Nanobody design against Halomonas FlhE

The target was FlhE, a flagellar protein from Halomonas, and the sequence used may represent just one domain of it. The site combined a patch of strands with the loops beside them. Every structure and outcome here came from computational prediction, and none from an assay.

Target sequence: MLGYWRYAISILVLALGLSAYAQGASSSWVTQVPGLMVVMSDRASRSEPVRPPAGATTPAAVIERVQWQYQHAPGAALQAWLCHPERCVSLSGMRGETRALSGISATTPLHFQFALNPGQRPVSVKGLQMIVDYQ

Starting nanobody: QVQLVETGGGLVQAGGSLRLSCATSGFRVGSFPSGWYRQAPGKERELVASIGIDGSTKYADSVKGRFTISRDNAKNTISLEMNSLKPDDTAVYYCNIEMLSDDGTDNWGQGTQVTVSS

The two are predicted to dock like this:
């Protein structure tokens, strides 16, 4: 009995919420950067800066979420991070999303950083892309 | 894999100075943001000073103008110059590489004790 009532309220809230929120107001930008050869295990190999396209943001824009991807050959194991100058986020796998940079300036360039695990041969990475949702 | 060893703590009179040093190994300090933290008895660990990948610095309000963080990439060290020390600065001081990790493991050193007597 209570479950039906809770579902009915949720449905009504969603319907009213859709008309009230205009959720299409989230803004985003996407940037790709050149690939690189990762050759070191004791320091990061850093990508070219991932910048907002011209006119994509305002000075007050802050990051809400970052979606990211990159590619390397199967069987390679890589340490990967997404870095703002003040904070880096460890990346699991070759694609994903994170909110760990939420609230940080969306106008500051981001970078991919990579390192080999000890004993690995050099690894080429490509398809470096970020989608930054901001507000 | 990353090892952090803090040194330079000790007993000092109020108004005095100390220089803390953090020797790091296993990874180059310039690849990530870094910081000095402190924890007084019965309190939470707090950020004291940080230095970004770009060399930008930030300080807790309680230490601004008295403490200076620096990084020496050649020596692979992070330092904290502490001047005009106060009894409230008494704590164990830790360095760390400021990054988020999924593995849930804290990688903290043993720290170095700073005691400021009045």
């Amino acid at each position: 009995m209570l479950g039906y009532w809770r579902y009915a309220i949720s449905i009504l809230v969603l319907a009213l919420g859709l008309s009230a929120y205009a959720q299409g107001a989230s803004s985003s930008w996407v940037t790709q950067v050149p690939g690189l050869m990762v050759v070191m295990s004791d320091r990061a190999s850093r990508s070219e800066p991932v910048r907002p396209p011209a006119g994509a943001t305002t000075p007050a824009a802050v990051i809400e979420r970052v979606q990211w991807q990159y590619q390397h050959a199967p069987g390679a194991a890589l340490q990967a991070w997404l870095c703002h100058p003040e904070r880096c986020v460890s990346l699991s796998g070759m694609r994903g999303e994170t909110r760990a940079l939420s609230g940080i300036s969306a106008t500051t360039p981001l970078h991919f950083q990579f390192a080999l695990n000890p004993g690995q041969r050099p690894v080429s990475v490509k398809g470096l892309q970020m989608i930054v949702d901001y507000q | 894999q990353v090892q952090l060893v803090e040194t330079g703590g000790g007993l000092v009179q109020a108004g005095g100075s100390l220089r803390l040093s953090c020797a790091t190994s296993g990874f180059r300090v310039g690849s990530f943001p870094s910081g000095w933290y402190r924890q007084a008895p019965g309190k939470e660990r707090e950020l004291v000073a940080s230095i970004g990948i770009d060399g930008s610095t930030k300080y807790a309000d309680s230490v601004k103008g008295r403490f200076t963080i620096s990084r020496d990439n050649a020596k692979n060290t992070i330092s904290l110059e502490m001047n005009s020390l106060k009894p409230d600065d008494t704590a164990v001081y830790y360095c760390n590489i400021e990054m988020l990790s999924d593995d849930g493991t804290d990688n903290w050193g043993q720290g170095t004790q700073v005691t400021v007597s009045s």

Numbering is sequential along each chain, with no antibody scheme applied. The nanobody's CDR1 lay against the target's Asp42 to Ala44 loop and Trp81, CDR2 met Pro85 and Glu86, and CDR3 ran along the strand from Arg87 to Ser90. Each candidate was built on, and compared with, the best design so far, called the working design. All changes were to the nanobody.

The first candidate, Ser31Ile with Asp54Glu, was a far poorer predicted binder. Ser31 had hydrogen-bonded to the backbone of the target's Ala44, and Asp54 had rested on its Pro85. Isoleucine has no hydroxyl to offer, but without a reliable model of the complex, neither change could be singled out.

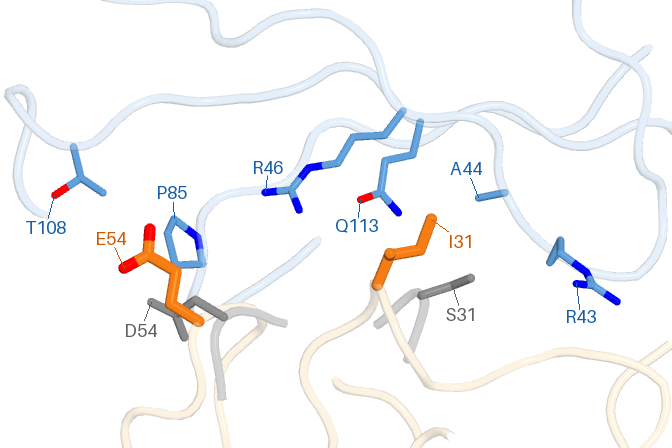
Ser31Ile and Asp54Glu near the target's Ala44 and Pro85, with old side chains in gray, new ones in orange and target residues in blue. Dashes in these pictures mark polar contacts in a single prediction; the text follows the consensus of the predictions, so the two can differ.

Arg28Val with Phe32Tyr was expected to hurt badly, and could not be placed on the target with confidence. Arg28 had made a backbone hydrogen bond with the target's Asp42, while Phe32 lay against its Trp81 and Cys88. An added hydroxyl might suit that nonpolar patch poorly, though valine could equally have been responsible.

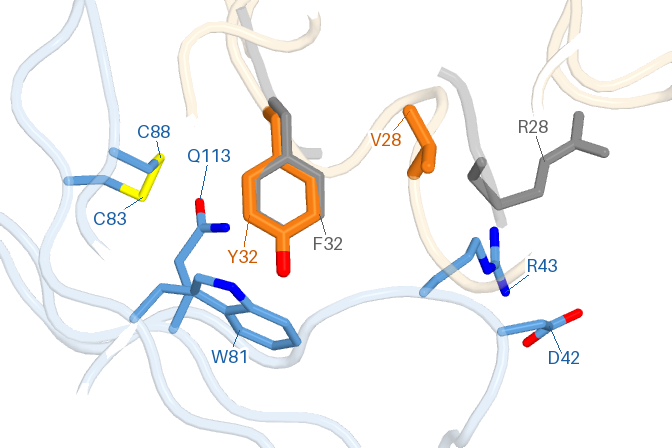
Arg28Val and Phe32Tyr with the target's Asp42, Arg43, Trp81 and Cys88.

Ser31Phe with Leu100Asn scored below the working design. The new ring spread over the target's 42–44 loop, Trp81 and Ala115, but gave up serine's hydrogen bond to Ala44. Asn100 kept the backbone bonds to the target's Cys88 and Ser90, yet left Arg87 for the target's Ala100. The added packing apparently did not repay these losses.

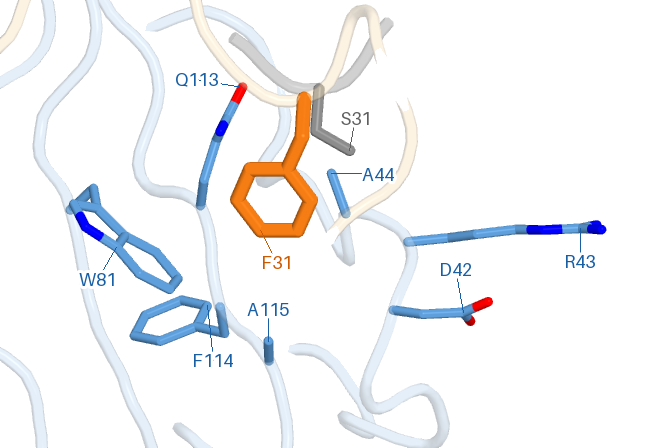
Ser31Phe with the target's Arg43, Ala44, Trp81 and Ala115.

Phe32Leu with Ile53Leu was predicted to be tolerated. Leu32 still touched the target's Trp81 and Cys88, suggesting that an aromatic ring was not essential there. In CDR2, Leu53 kept the backbone bond to the target's Pro85 and also leaned on that proline. With no clear gain, the starting sequence remained the working design.

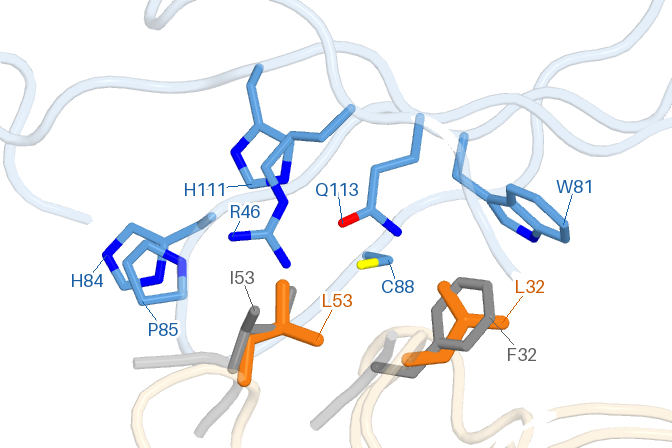
Phe32Leu and Ile53Leu with the target's Trp81, Pro85 and Cys88.

Arg28Glu with Met99Ile was predicted to boost binding. Arg28 had placed a positive charge beside the target's Arg43, whereas glutamate formed a salt bridge there and retained the backbone bond to Asp42. Ile99 touched the target's Trp81, as methionine had. Relief of charge repulsion was the likeliest explanation, although it was not tested alone. Both changes entered the working design.

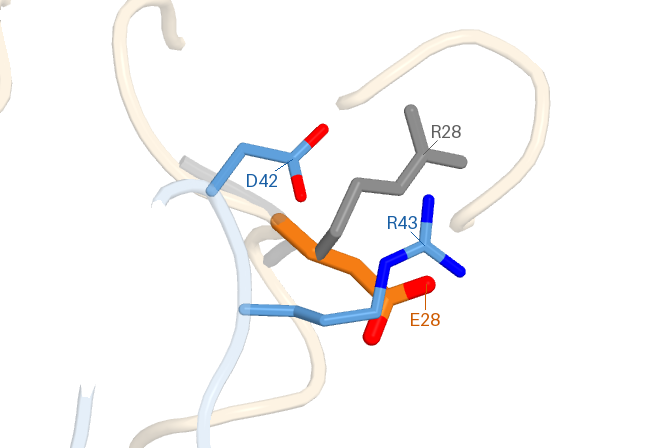
Arg28Glu beside the target's Asp42 and Arg43.

Glu28Phe with Glu98Asp was expected to hurt. Phe28 still lay against the target's Arg43, but both the salt bridge and the backbone bond to Asp42 disappeared. Asp98 preserved the backbone bond to the target's Cys88, so the contacts pointed mainly to position 28.

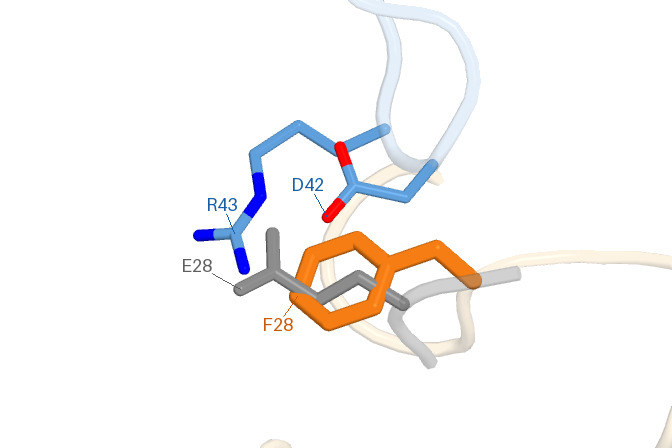
Glu28Phe beside the target's Asp42 and Arg43.

Gly26Asn with Gly52Asn scored level with the working design and was not kept. Asn26, like the glycine before it, only grazed the target around Asp42. Asn52 filled space against the target's Pro85 and Glu86, while the nanobody's Lys58 lost its packing on Glu86, perhaps offsetting the gain.

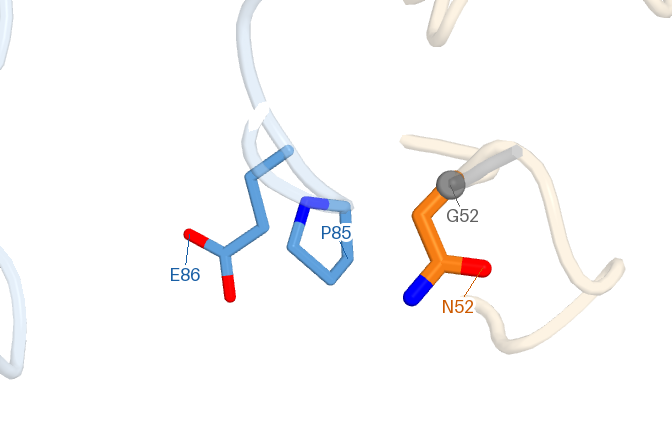
Gly52Asn beside the target's Pro85 and Glu86.

Phe27Val with Pro33Met was predicted to be severely damaging, and gave no trustworthy complex. Phe27 had bridged the target's 42–44 loop, Trp81 and Ala115, and Pro33 had nestled along its Pro85 to Cys88. Valine probably lacked the ring's reach, and methionine would have removed proline's restraint on the backbone; either might have been decisive.

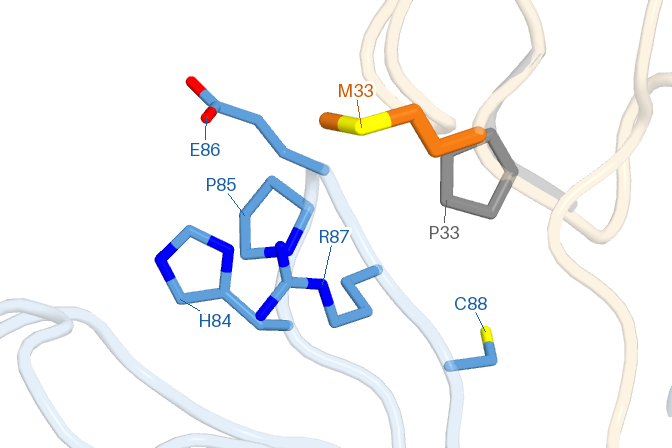
Pro33Met, overlaid on the earlier design's pose, beside the target's His84 to Cys88.

Gly52Ala with Ile53Leu made a better predicted binder, and both changes were carried forward. Alanine's methyl group met the target's Pro85 and Glu86, where glycine had hardly made contact. Leu53 shifted its packing from the target's Cys83 to Pro85, and the nanobody's Gly30 gained a backbone hydrogen bond to the target's Arg46. A snugger fit around Pro85 plausibly helped, though each position had been changed before, in other pairings, without benefit.

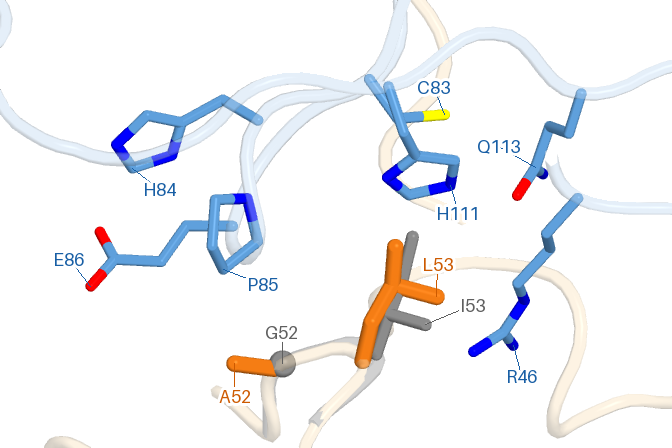
Gly52Ala and Ile53Leu with the target's Cys83, Pro85 and Glu86.

Glu28Tyr with Ser31Phe was predicted to diminish binding. Tyrosine replaced the salt bridge to the target's Arg43 with a hydrogen bond. Phe31 again traded the bond to the target's Ala44 for packing, and Gly30 lost its link to the target's Arg46. Bulky rings seemed a poor match for this polar stretch.

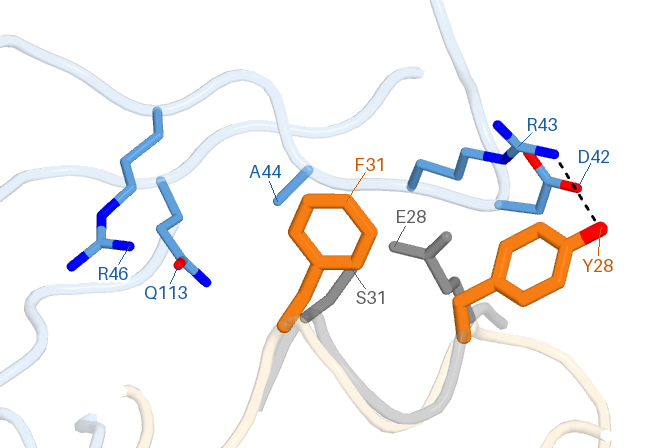
Glu28Tyr and Ser31Phe with the target's Arg43, Ala44 and Arg46.

Phe27Gln with Phe32Met scored far below the working design. Gln27 found a hydrogen bond to the backbone of the target's Ser41, but no longer covered Arg43, Ala44, Trp81 or Ala115. Met32 held the target's Trp81 and let go of Cys88. The new polar bond was probably small compensation for so much lost nonpolar contact.

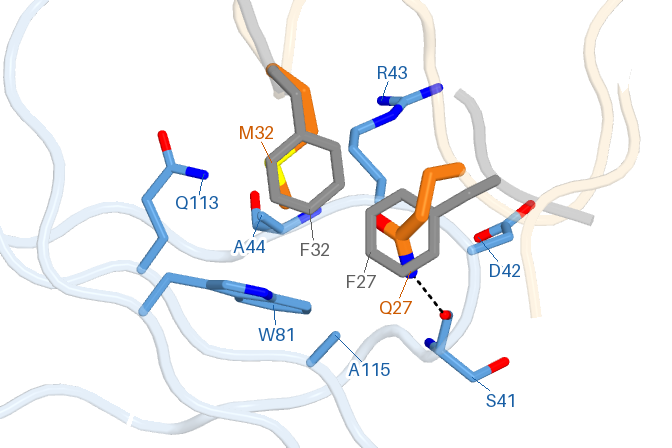
Phe27Gln and Phe32Met with the target's Ser41, Trp81 and Ala115.

Leu100Val with Ser101Glu was predicted to be advantageous, and the pair joined the working design. Val100 kept leucine's contact with the target's Arg87 and the backbone bonds to Cys88 and Ser90, and also touched the target's Ala100. Beta-branched residues favor an extended backbone, which may have suited this strand pairing. Glu101 merely brushed the target's Ser90, as serine had, so the contacts revealed no role for it.

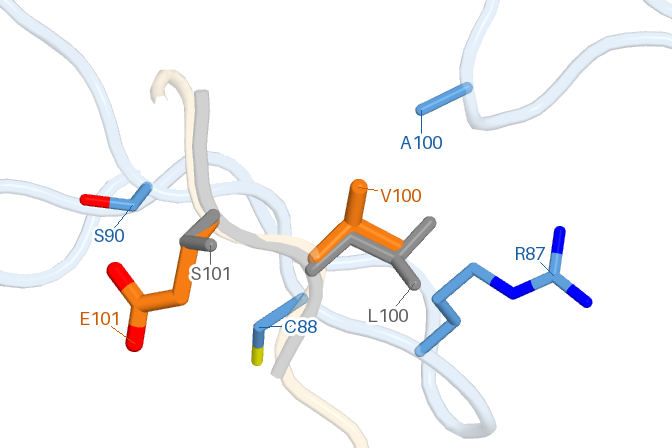
Leu100Val and Ser101Glu with the target's Arg87, Cys88, Ser90 and Ala100.

Ser31Thr with Val100Ile was expected to make little difference, and was not adopted. Ile100, also beta-branched, reproduced valine's contacts. Thr31 lost the hydrogen bond to the target's Ala44, but packed against Arg43 and Ala44 and gained a backbone bond to Arg46. The nanobody's Phe27 drew away from Arg43 and Ala44, so gains and losses may have balanced.

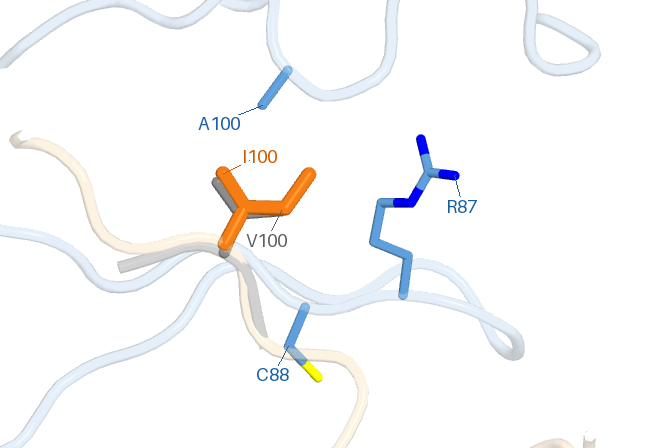
Val100Ile with the target's Arg87, Cys88 and Ala100.

Ser31Asn with Ile99Thr was a much poorer predicted binder. Asn31 retained the hydrogen bonds to the target's Ala44 and Gln113 and added packing. Thr99 settled against the target's Cys88, where isoleucine had by now only skimmed Trp81, Cys88 and Ser90. A polar group may have been unwelcome at 99, but the contacts did not explain so large a drop.

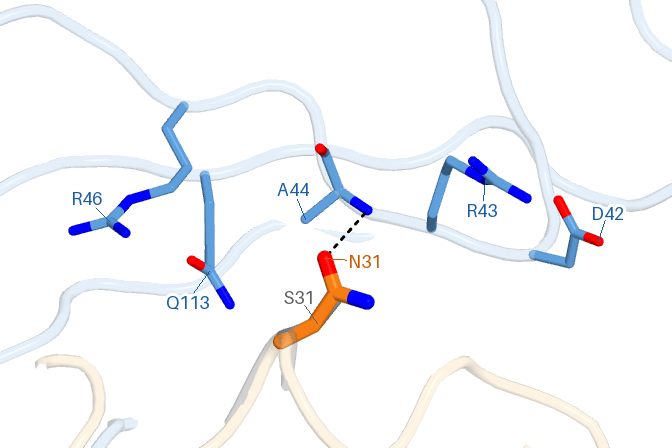
Ser31Asn with the target's Arg43, Ala44 and Gln113.

Leu53Ile with Ile99Pro was predicted to be damaging. Ile53 gave up leucine's packing on the target's Pro85. Pro99 pressed against the target's Trp81 and Cys88, but the nanobody's Glu98 lost its backbone bond to Cys88, and its Asp102 lost a hydrogen bond to the target's Ser92. Proline's constrained backbone may have pulled CDR3 out of line.

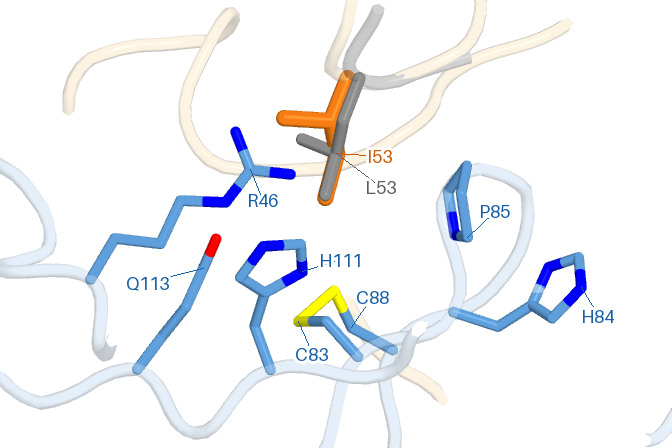
Leu53Ile with the target's Cys83 and Pro85.

Glu28Gln with Ser31Met was predicted to be neutral, leaving the working design unchanged. Gln28 kept the backbone bond to the target's Asp42 but formed no salt bridge. Met31 exchanged the bond to the target's Ala44 for packing on Arg43, Ala44 and Trp81, while Phe27 lost some of its own. Neither the salt bridge nor serine's hydroxyl appeared indispensable, at least with this extra packing.

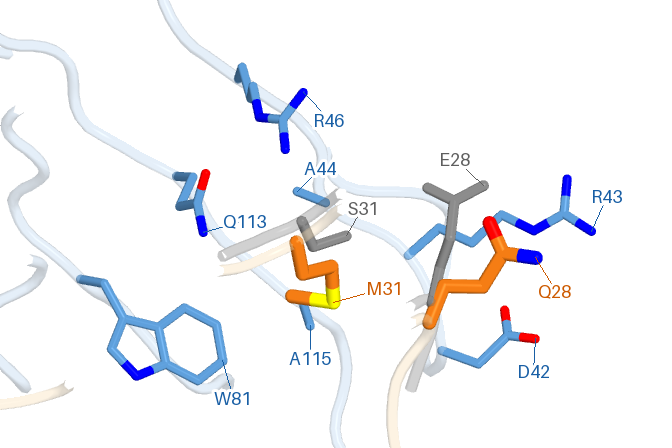
Glu28Gln and Ser31Met with the target's Arg43, Ala44 and Trp81.

Pro33Ile with Glu101Gln was expected to hurt severely, and its placement on the target was too uncertain to interpret. Glu101 had been marginal to the interface, whereas Pro33 had fitted along the target's Pro85 to Cys88. Together with the earlier Pro33Met candidate, this cast suspicion on the loss of proline, without isolating it.

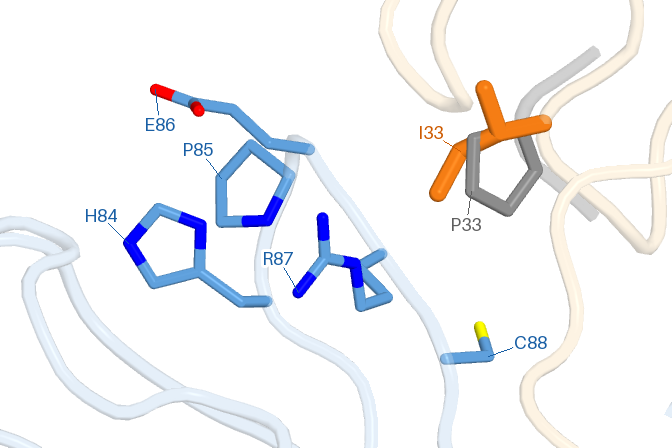
Pro33Ile beside the target's His84 to Cys88.

Leu53Trp with Val100Ala scored below the working design. Trp53 reached the target's Arg46 and His111 and stayed on Pro85, but left Cys83. The nanobody's new alanine kept the backbone bonds and touched the target's Val89, yet lost contact with its Arg87 and Ala100. Too much bulk at 53, too little at 100, or both could have been the cause.

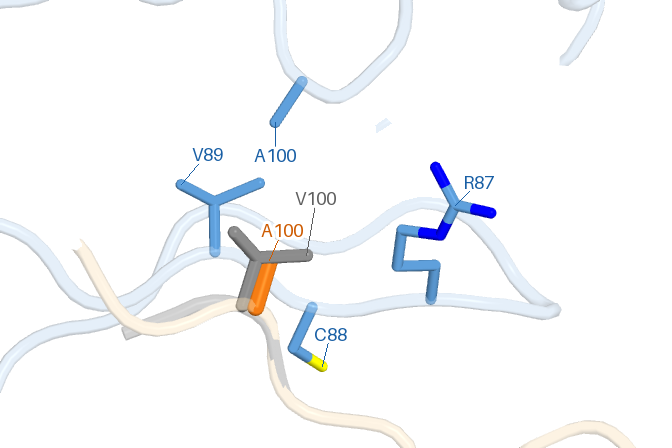
Val100Ala with the target's Arg87, Val89 and Ala100.

The best design overall carried Arg28Glu, Gly52Ala, Ile53Leu, Met99Ile, Leu100Val and Ser101Glu. It was a far better predicted binder than the start, with a confidently modelled interface.

Final nanobody: QVQLVETGGGLVQAGGSLRLSCATSGFEVGSFPSGWYRQAPGKERELVASIALDGSTKYADSVKGRFTISRDNAKNTISLEMNSLKPDDTAVYYCNIEIVEDDGTDNWGQGTQVTVSS

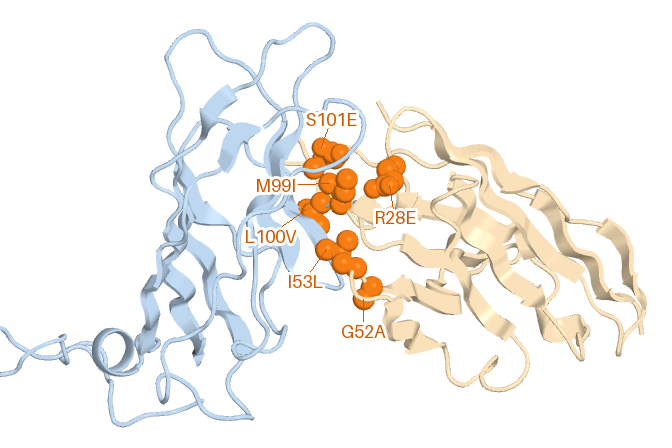
The final complex, with the target in pale blue, the nanobody in pale orange and side chains that differ from the start as orange spheres.

Changes always came in pairs, so preferences at single positions remain inferences. In CDR1, the predictions favored Phe27 spanning the target's 42–44 loop, Trp81 and Ala115, phenylalanine or leucine at 32 touching both Trp81 and Cys88, and Pro33 along the target's Pro85 to Cys88. Facing the target's Arg43, they favored glutamate at 28, with glutamine tolerated. Serine suited position 31, where threonine and methionine were also accepted.

In CDR2, the predictions favored a small Ala52 and a medium-sized Leu53 around the target's Pro85, with Lys58 forming a salt bridge to its Glu86. In CDR3, they favored intact backbone pairing with the target's Cys88 and Ser90, supported by isoleucine at 99 and valine or isoleucine at 100. They argued against replacing Phe27 or Pro33, a positive charge at 28, aromatic rings at 28, 31 or 53, threonine or proline at 99, and alanine or asparagine at 100.